Nanobody design against a bacterial DUF4390 domain-containing protein

An arginine stands out on a strand near the C-terminus of the target, a bacterial DUF4390 domain-containing protein. A tryptophan and a proline follow it, so the site offers a positive charge beside flat, nonpolar surfaces. All structures and outcomes here come from a model's predictions, and none from experiment.

Target sequence: MKYFTKNSASYHYGWISSAFLLLFLLSFNFVSSGQGSIHIDLFKVQPVVTKVNTYKVQVNLSYQLSDYLSKSLLNGIILKSQLQFYYEQPNNWFWNKQKRLATLKFQLKYHALSRHYLLSRNDTNEHWNFGNISAALRKMGEIRNYELPPLPAKEEGNNRYISAVSQLEPSSLSLPLRLQSFLSDKYRLVSQEVRWPLP

Starting nanobody sequence: QVQLVESGGGLVQPGGSLRLSCAASGSTSTPYEMGWYRQAPGEQRESVASMISNGKANYADSVKGRFTISRDNAKNTVALQMNSLKPEDTAVYYCHALIKIGRVYAQYWGQGTQVTVSS

Predicted starting complex, target first:
Amino acid sequence: MKYFTKNSASYHYGWISSAFLLLFLLSFNFVSSGQGSIHIDLFKVQPVVTKVNTYKVQVNLSYQLSDYLSKSLLNGIILKSQLQFYYEQPNNWFWNKQKRLATLKFQLKYHALSRHYLLSRNDTNEHWNFGNISAALRKMGEIRNYELPPLPAKEEGNNRYISAVSQLEPSSLSLPLRLQSFLSDKYRLVSQEVRWPLP
Amino acid sequence: QVQLVESGGGLVQPGGSLRLSCAASGSTSTPYEMGWYRQAPGEQRESVASMISNGKANYADSVKGRFTISRDNAKNTVALQMNSLKPEDTAVYYCHALIKIGRVYAQYWGQGTQVTVSS
């Protein structure tokens, strides 16, 4: 009765099931390991009535910190936010299809002695203190009447847009961790890109 | 969940024609804009043609007179008729849609379809 030594097929199936279960567990752990997000909930562009080719923006963002970013913040690591604005003329022949207009920067820090969150805005040097993280993130995500630099003159027949994207990352990453941030969104958060069509 | 489904790419000789087609499934509203971008190896993605929901079309100068964009708003579809194809038209062509969702205009992209113009 040696044809049961061909039960290597059952061992083979068991080995495949174990490998599949391990891969599934690894995938589930990565997916469920406290991923964060940035979502742009509102993006509105309006002309500045007193200035030529000049626009102001209103942006609402929702931040959800990853476990890594939350722990980094509580350990005193500064989180840096960048909200980037672009002028886009996608049907312009090879010249300036996308031009960066501005980058709005915030820094978020936790002070363990006072148990407060300090939010600072780089362009205005404004500072805010909050007793809880939700209030700090809400303030960081509320942008009103932010004036952009003047746009180039409109060329006839060209579609044009103002677009926005936001990212959030810790201020200090080791070199291996910086490489990992390109591969995983738990270390660096990036929002969807939104686009406002201009007349 | 909006998905863009593209078709119609392939290999063609110079002077030939191709028709690309794309449908936006899962959208409950008419997209504000639908169109096509292309990307050649080592180049930035560039707009080829687009059409807003009122029927106004825009074309890159390099394709004007050779390519024609059309839209069916009822079916949320866009097509690109490409005539008089040249080797420099060789690229991956991406369907693109701009759809108002709540208080933002969201961008959606297809997976891309290869167009190769070669003798």

Residues are numbered sequentially along each chain, without an antibody numbering scheme. Every mutation is in the binder, and each design is built on and compared with the best design so far, initially the starting nanobody.

1. What happens with V to A at position 104 and Q to T at position 107, both in CDR3? Prediction: The modelled interface deteriorates sharply, and no reliable pose emerges. V104 lies against target I40, L42, F43 and V194, while Q107 hydrogen-bonds to target R195. Shorter side chains may fall short of both patches, but the effects cannot be separated.

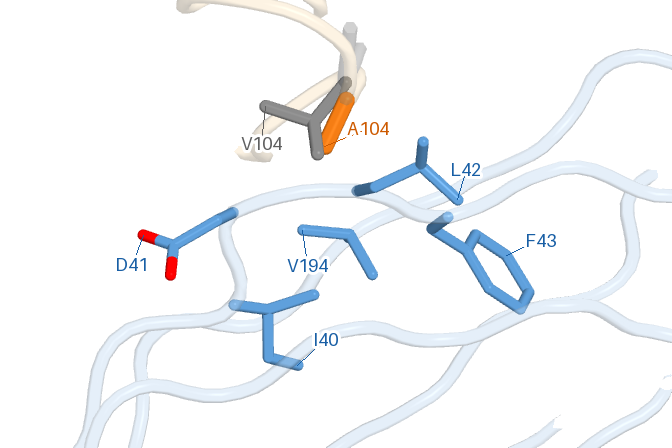
V to A at position 104 near target I40, L42, F43 and V194, with the old side chain gray, the new one orange and target residues blue. These views use one predicted model apiece and draw its polar contacts as dashes; only those that persist from model to model count as bonds in the text.

2. How does L to F at position 98, in CDR3, fare? Prediction: It underperforms badly in silico. L98 rests against target R195, and with phenylalanine the model cannot place the binder with confidence. The larger, rigid ring may be hard to accommodate among its present neighbours.

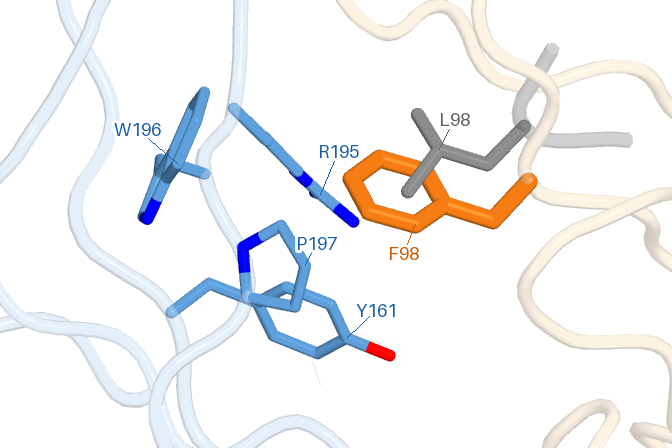
L to F at position 98 near target Y161, R195 and P197.

3. What about L to Y at position 98? Prediction: The predicted effect is strongly negative. Tyrosine also replaces the leucine beside target R195 with a ring, and its added hydroxyl does not restore a credible pose. In this binder, neither aromatic residue works as a lone mutation.

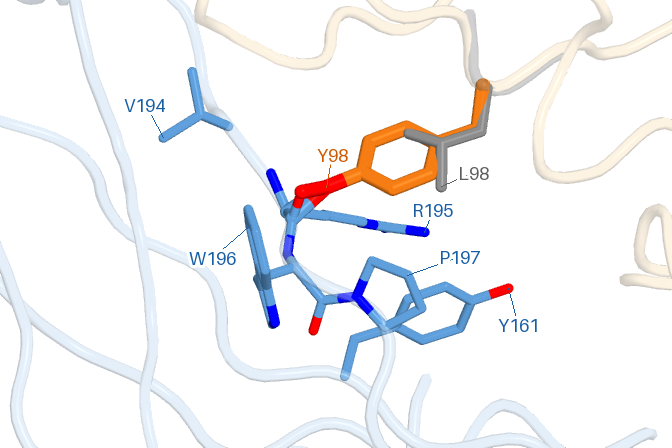
L to Y at position 98 near target Y161, R195 and P197.

4. What follows from H to E at position 96, in CDR3? Prediction: The mutation is predicted to diminish binding greatly. H96 only grazes target R195. An acid near an arginine looks attractive, yet the docking becomes uncertain, and so slight a contact does not explain why.

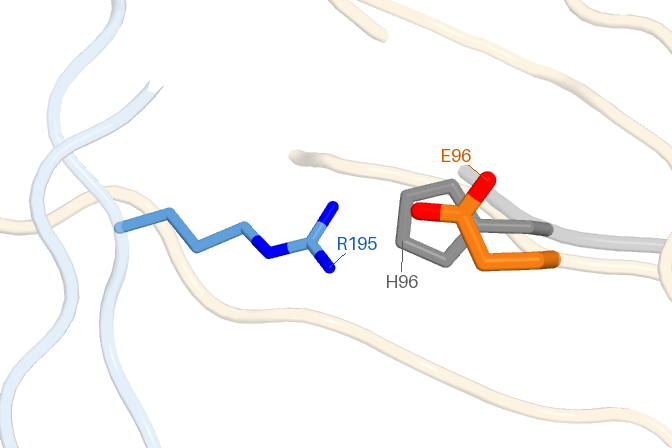
H to E at position 96 near target R195.

5. What does Y to A at position 32, in CDR1, do? Prediction: It is predicted to be severely damaging. Y32 lies against target P197, a common pairing of aromatic and proline rings. Alanine leaves no dependable pose, which suggests that this ring contact helps seat the binder.

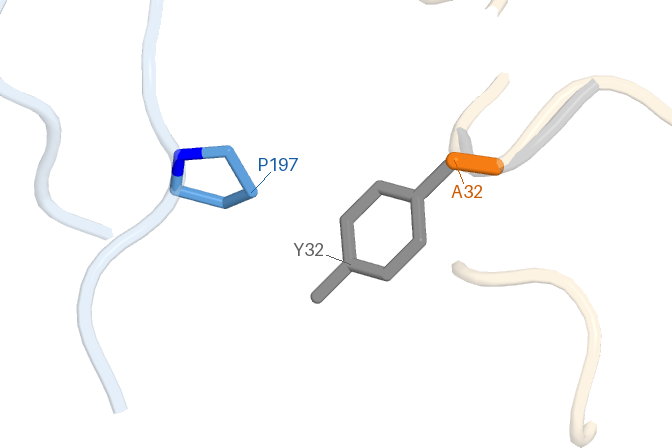
Y to A at position 32 near target P197, with the variant laid onto the earlier pose.

6. How does R to G at position 103, in CDR3, compare? Prediction: It is predicted to boost binding. Glycine keeps the backbone hydrogen bond to target F43 but gives up the arginine's contact with target L42. Binder S47 also loses its backbone bond to target P90. These losses do not explain the gain, though a more flexible loop might. This becomes the best design so far, carrying G103 forward.

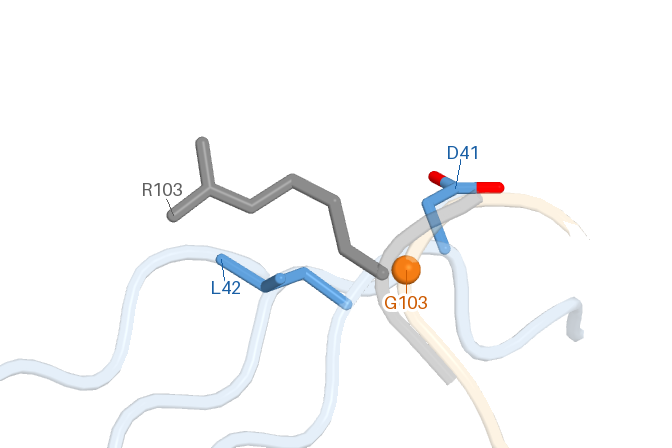
R to G at position 103 near target D41 and L42.

7. What comes of N to W at position 58, in CDR2, with L to F at position 98? Prediction: The modelled interface deteriorates greatly. N58 hydrogen-bonds to the backbone of target G157 and touches N159, while L98 now meets target R195 and P197. The variant has no trustworthy pose. Since F98 has already fared poorly alone, this says little about the tryptophan.

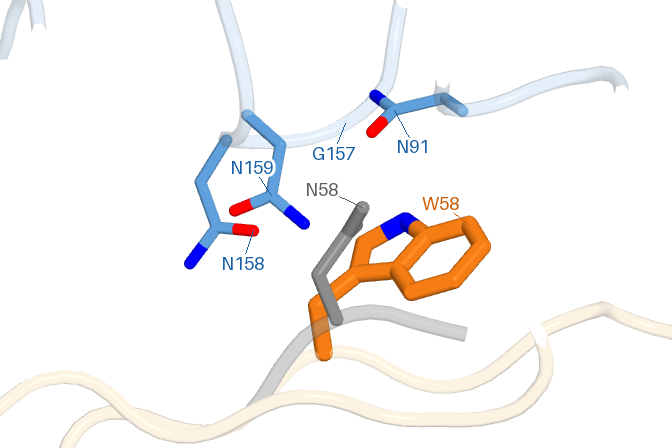
N to W at position 58 near target G157, N158 and N159.

8. What is the effect of G to V at position 103, Y to D at position 105 and Q to Y at position 107, all in CDR3? Prediction: Together they are predicted to be highly damaging, leaving the binder's placement unresolved. Valine stiffens the backbone that bonds to target F43, aspartate removes the ring lying against target W196 and P197, and tyrosine replaces a hydrogen-bond partner of target R195. Any of these could contribute.

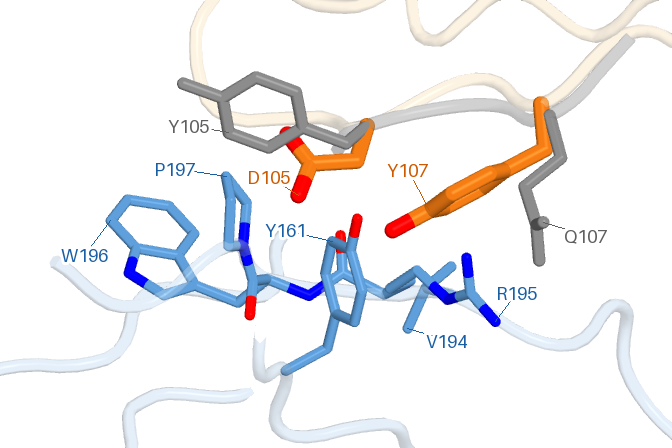
Y to D at position 105 and Q to Y at position 107 near target R195, W196 and P197, with the variant laid onto the earlier pose.

9. How do S to E at position 50, in CDR2, V to F at position 104 and Y to L at position 105 perform? Prediction: The design underperforms by a wide margin in silico. Beforehand, S50 hydrogen-bonds to target N159, V104 touches target I40, L42 and V194, and Y105 covers target W196 and P197. With no firm pose afterwards, the loss cannot be traced to one mutation.

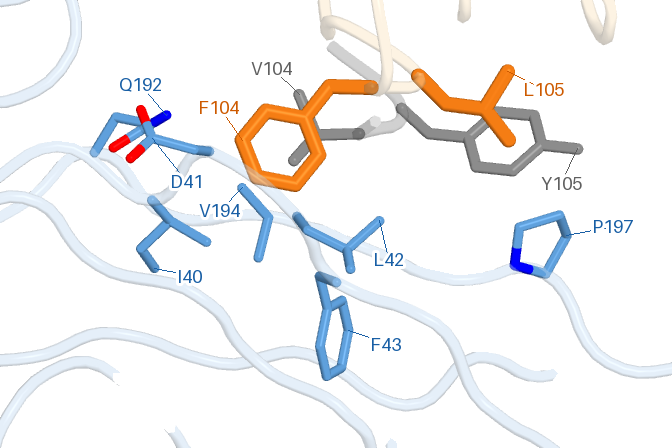
V to F at position 104 and Y to L at position 105 near target I40, L42, V194 and P197, with the variant laid onto the earlier pose.

10. What results from I to R at position 52, in CDR2, G to E at position 103 and Y to F at position 105? Prediction: The combination is predicted to be tolerated, with essentially no change. The binder settles differently, and R52 brushes target N159, R160, Y161, P197 and L198, where isoleucine had no steady contact. E103 keeps the backbone bond to target F43, touches L42 and forms a salt bridge with K44. F105 still meets target W196 and P197, suggesting that the hydroxyl is dispensable for this contact. None of these mutations is carried forward from this design.

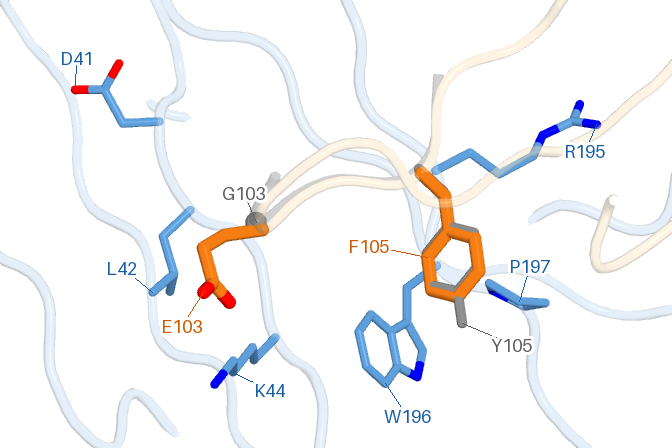
G to E at position 103 and Y to F at position 105 near target L42, K44, W196 and P197.

11. What about I to R at position 52, N to W at position 58 and V to R at position 104? Prediction: The modelled interface improves. R52 reaches a hydrogen bond with the backbone of target L198. W58 trades the bond to target G157 for one to N158 and spreads over P90, N158 and N159. R104 exchanges valine's nonpolar contacts for a bond to the backbone of target I40 and contact with F43.

Long arginines suit exposed backbone carbonyls, and tryptophan can cover a broad loop surface. These gains apparently outweigh the loss of binder Q107's bond to target R195 and the approach of binder K56 to the like-charged target K154. The credit is shared, and all three mutations enter the best design so far.

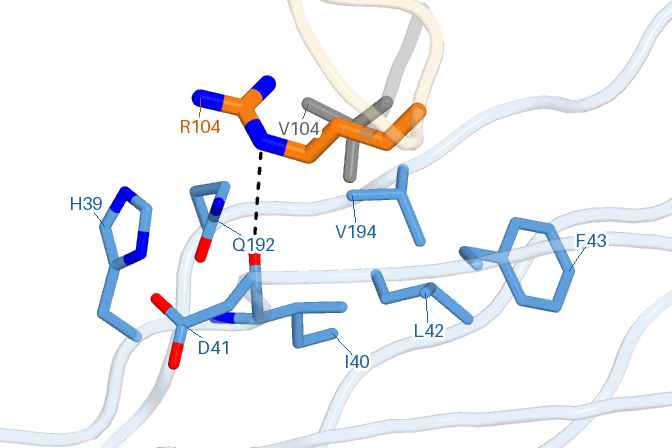
V to R at position 104 near target I40, D41, L42 and F43.

12. What does S to E at position 50 do by itself? Prediction: It is predicted to diminish binding drastically, and the model finds no convincing arrangement. The small serine hydrogen-bonds to target N159, and a longer, charged glutamate probably fits that space poorly. This mutation may also have sufficed to undermine design 9.

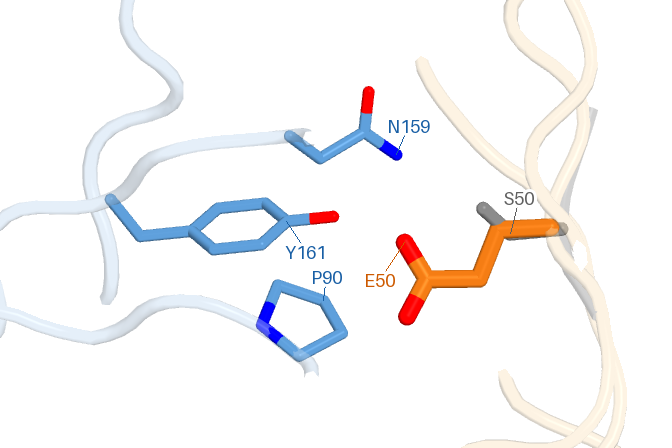
S to E at position 50 near target P90, N159 and Y161, with the variant laid onto the earlier pose.

13. How does R to W at position 52 fare? Prediction: The predicted effect is heavily negative. R52 hydrogen-bonds to the backbone of target L198, and the replacement yields no reliable pose. Tryptophan likely lacks the flexible reach for that bond and may crowd the site.

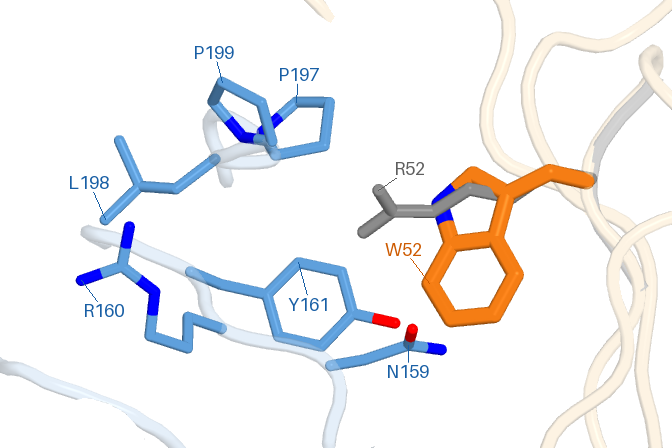
R to W at position 52 near target P197, L198 and P199, with the variant laid onto the earlier pose.

14. What follows from W to N at position 58, R to T at position 104 and Y to L at position 105? Prediction: The design underperforms severely in silico, and the binder moves. N58 bonds to target N91 and G157 and touches N159, but lacks tryptophan's contacts with P90 and N158. T104 meets target I40, L42 and V194 without arginine's backbone bond. L105 gains a backbone bond to target R195 and keeps P197, but loses W196. Binder R52 also lets go of target L198, and binder L98 of target P197. The new hydrogen bonds apparently cannot offset these scattered losses.

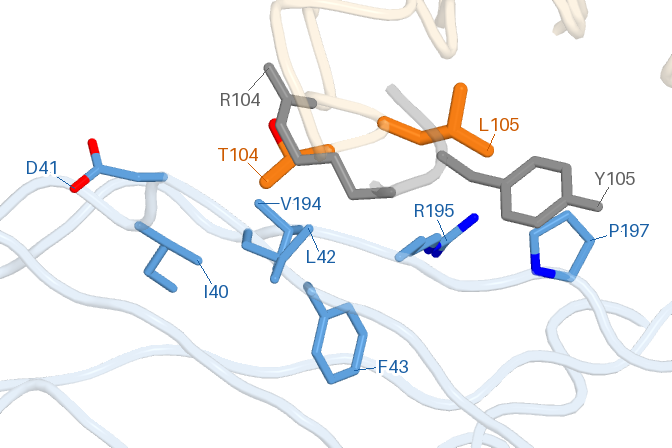
R to T at position 104 and Y to L at position 105 near target I40, L42, V194 and P197.

15. What happens with L to F at position 98 and Q to E at position 107? Prediction: The pair is predicted to be advantageous. L98 touches only target P197 at this stage, whereas F98 spans Y161, R195 and P197. E107 keeps glutamine's contact with target R195 and adds a salt bridge. Meanwhile, binder R104 moves its backbone-directed bond from target I40 to D41, and binder G103 loses its bond to target F43.

F98 fared badly in designs 2 and 7, so its fit seems to depend on E107, on the mutations gathered since, or on both. Both mutations join the best design so far.

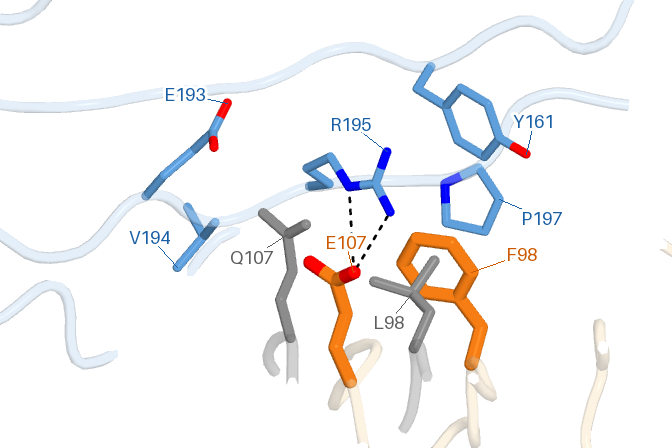
L to F at position 98 and Q to E at position 107 near target Y161, R195 and P197.

16. What is the effect of G to A at position 103 and E to D at position 107? Prediction: The modelled interface deteriorates markedly. G103 only skims target K44 and W196, while A103 touches L42 and regains the backbone bond to F43. D107 keeps the salt bridge with target R195 but loses glutamate's side-on contact. As the binder repositions, its Q44 and E46 meet target W93 and N92, respectively, but its Y37 and R104 lose their bonds to target R195 and D41. A shorter acid or a stiffer loop could be pulling the binder out of place.

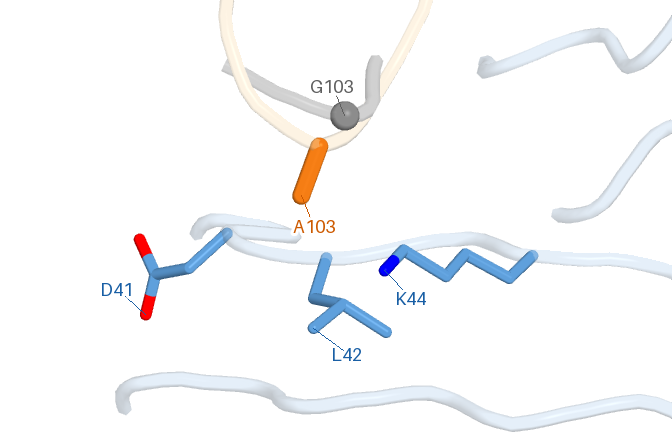
G to A at position 103 near target D41, L42 and K44, with the old binder laid onto the new pose.

17. How do Y to W at position 32 and E to L at position 107 compare? Prediction: They are predicted to diminish binding steeply, and no dependable pose remains. Leucine cannot form E107's salt bridge with target R195, and tryptophan may be too bulky where Y32 meets target P197. Neither effect is isolated.

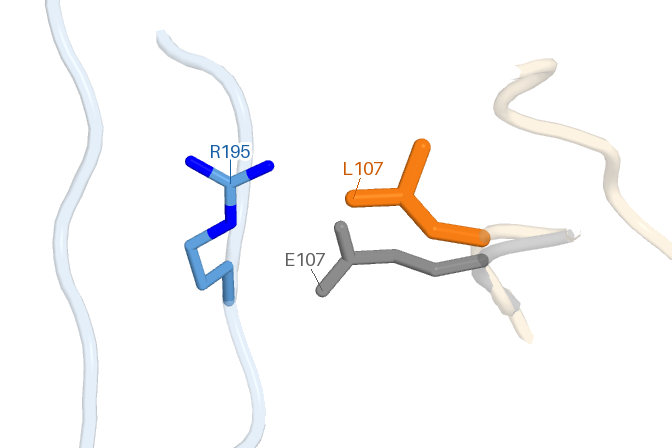
E to L at position 107 near target R195, with the variant laid onto the earlier pose.

Design 15 is the overall best. It has a confidently modelled interface and far outperforms the starting nanobody in silico, with R52, W58, F98, G103, R104 and E107 as its new residues.

Final nanobody sequence: QVQLVESGGGLVQPGGSLRLSCAASGSTSTPYEMGWYRQAPGEQRESVASMRSNGKAWYADSVKGRFTISRDNAKNTVALQMNSLKPEDTAVYYCHAFIKIGGRYAEYWGQGTQVTVSS

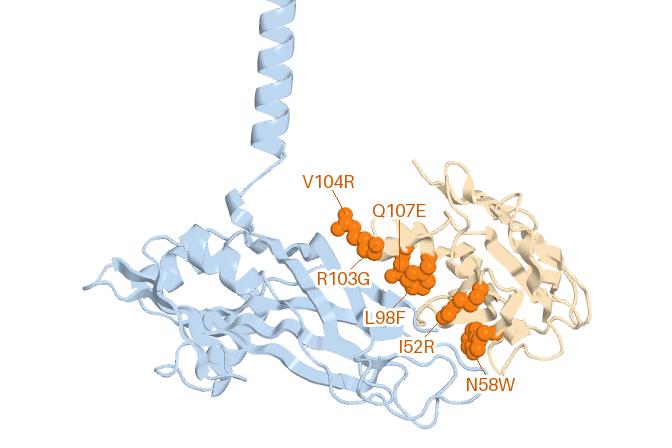
The whole final complex, with the target pale blue, the binder pale orange and side chains that differ from the start as orange spheres.

The predictions favor a binder that surrounds target R195 and P197. For R195, that means a hydrogen bond from framework Y37 and an acid with glutamate's reach at position 107. For P197, it means aromatic rings at binder positions 32 and 105, the latter also meeting target W196. Binder F98 links both patches to target Y161, which binder E33 also hydrogen-bonds, but the phenylalanine is favored only alongside the other mutations.

Around this core, the predictions favor a small polar S50 for target N159, a broad W58 over target P90, N158 and N159, and arginines at 52 and 104 that reach the backbone of target L198 and D41. Glycine is preferred to the original arginine at binder position 103.

The predictions most clearly disfavor alanine at binder position 32, glutamate at 50 or 96, tryptophan at 52, and a ring placed at 98 in the otherwise unchanged starting binder. Combinations that remove the ring at 105, or shorten or neutralize E107, are also best avoided, though the individual mutations are not tested alone.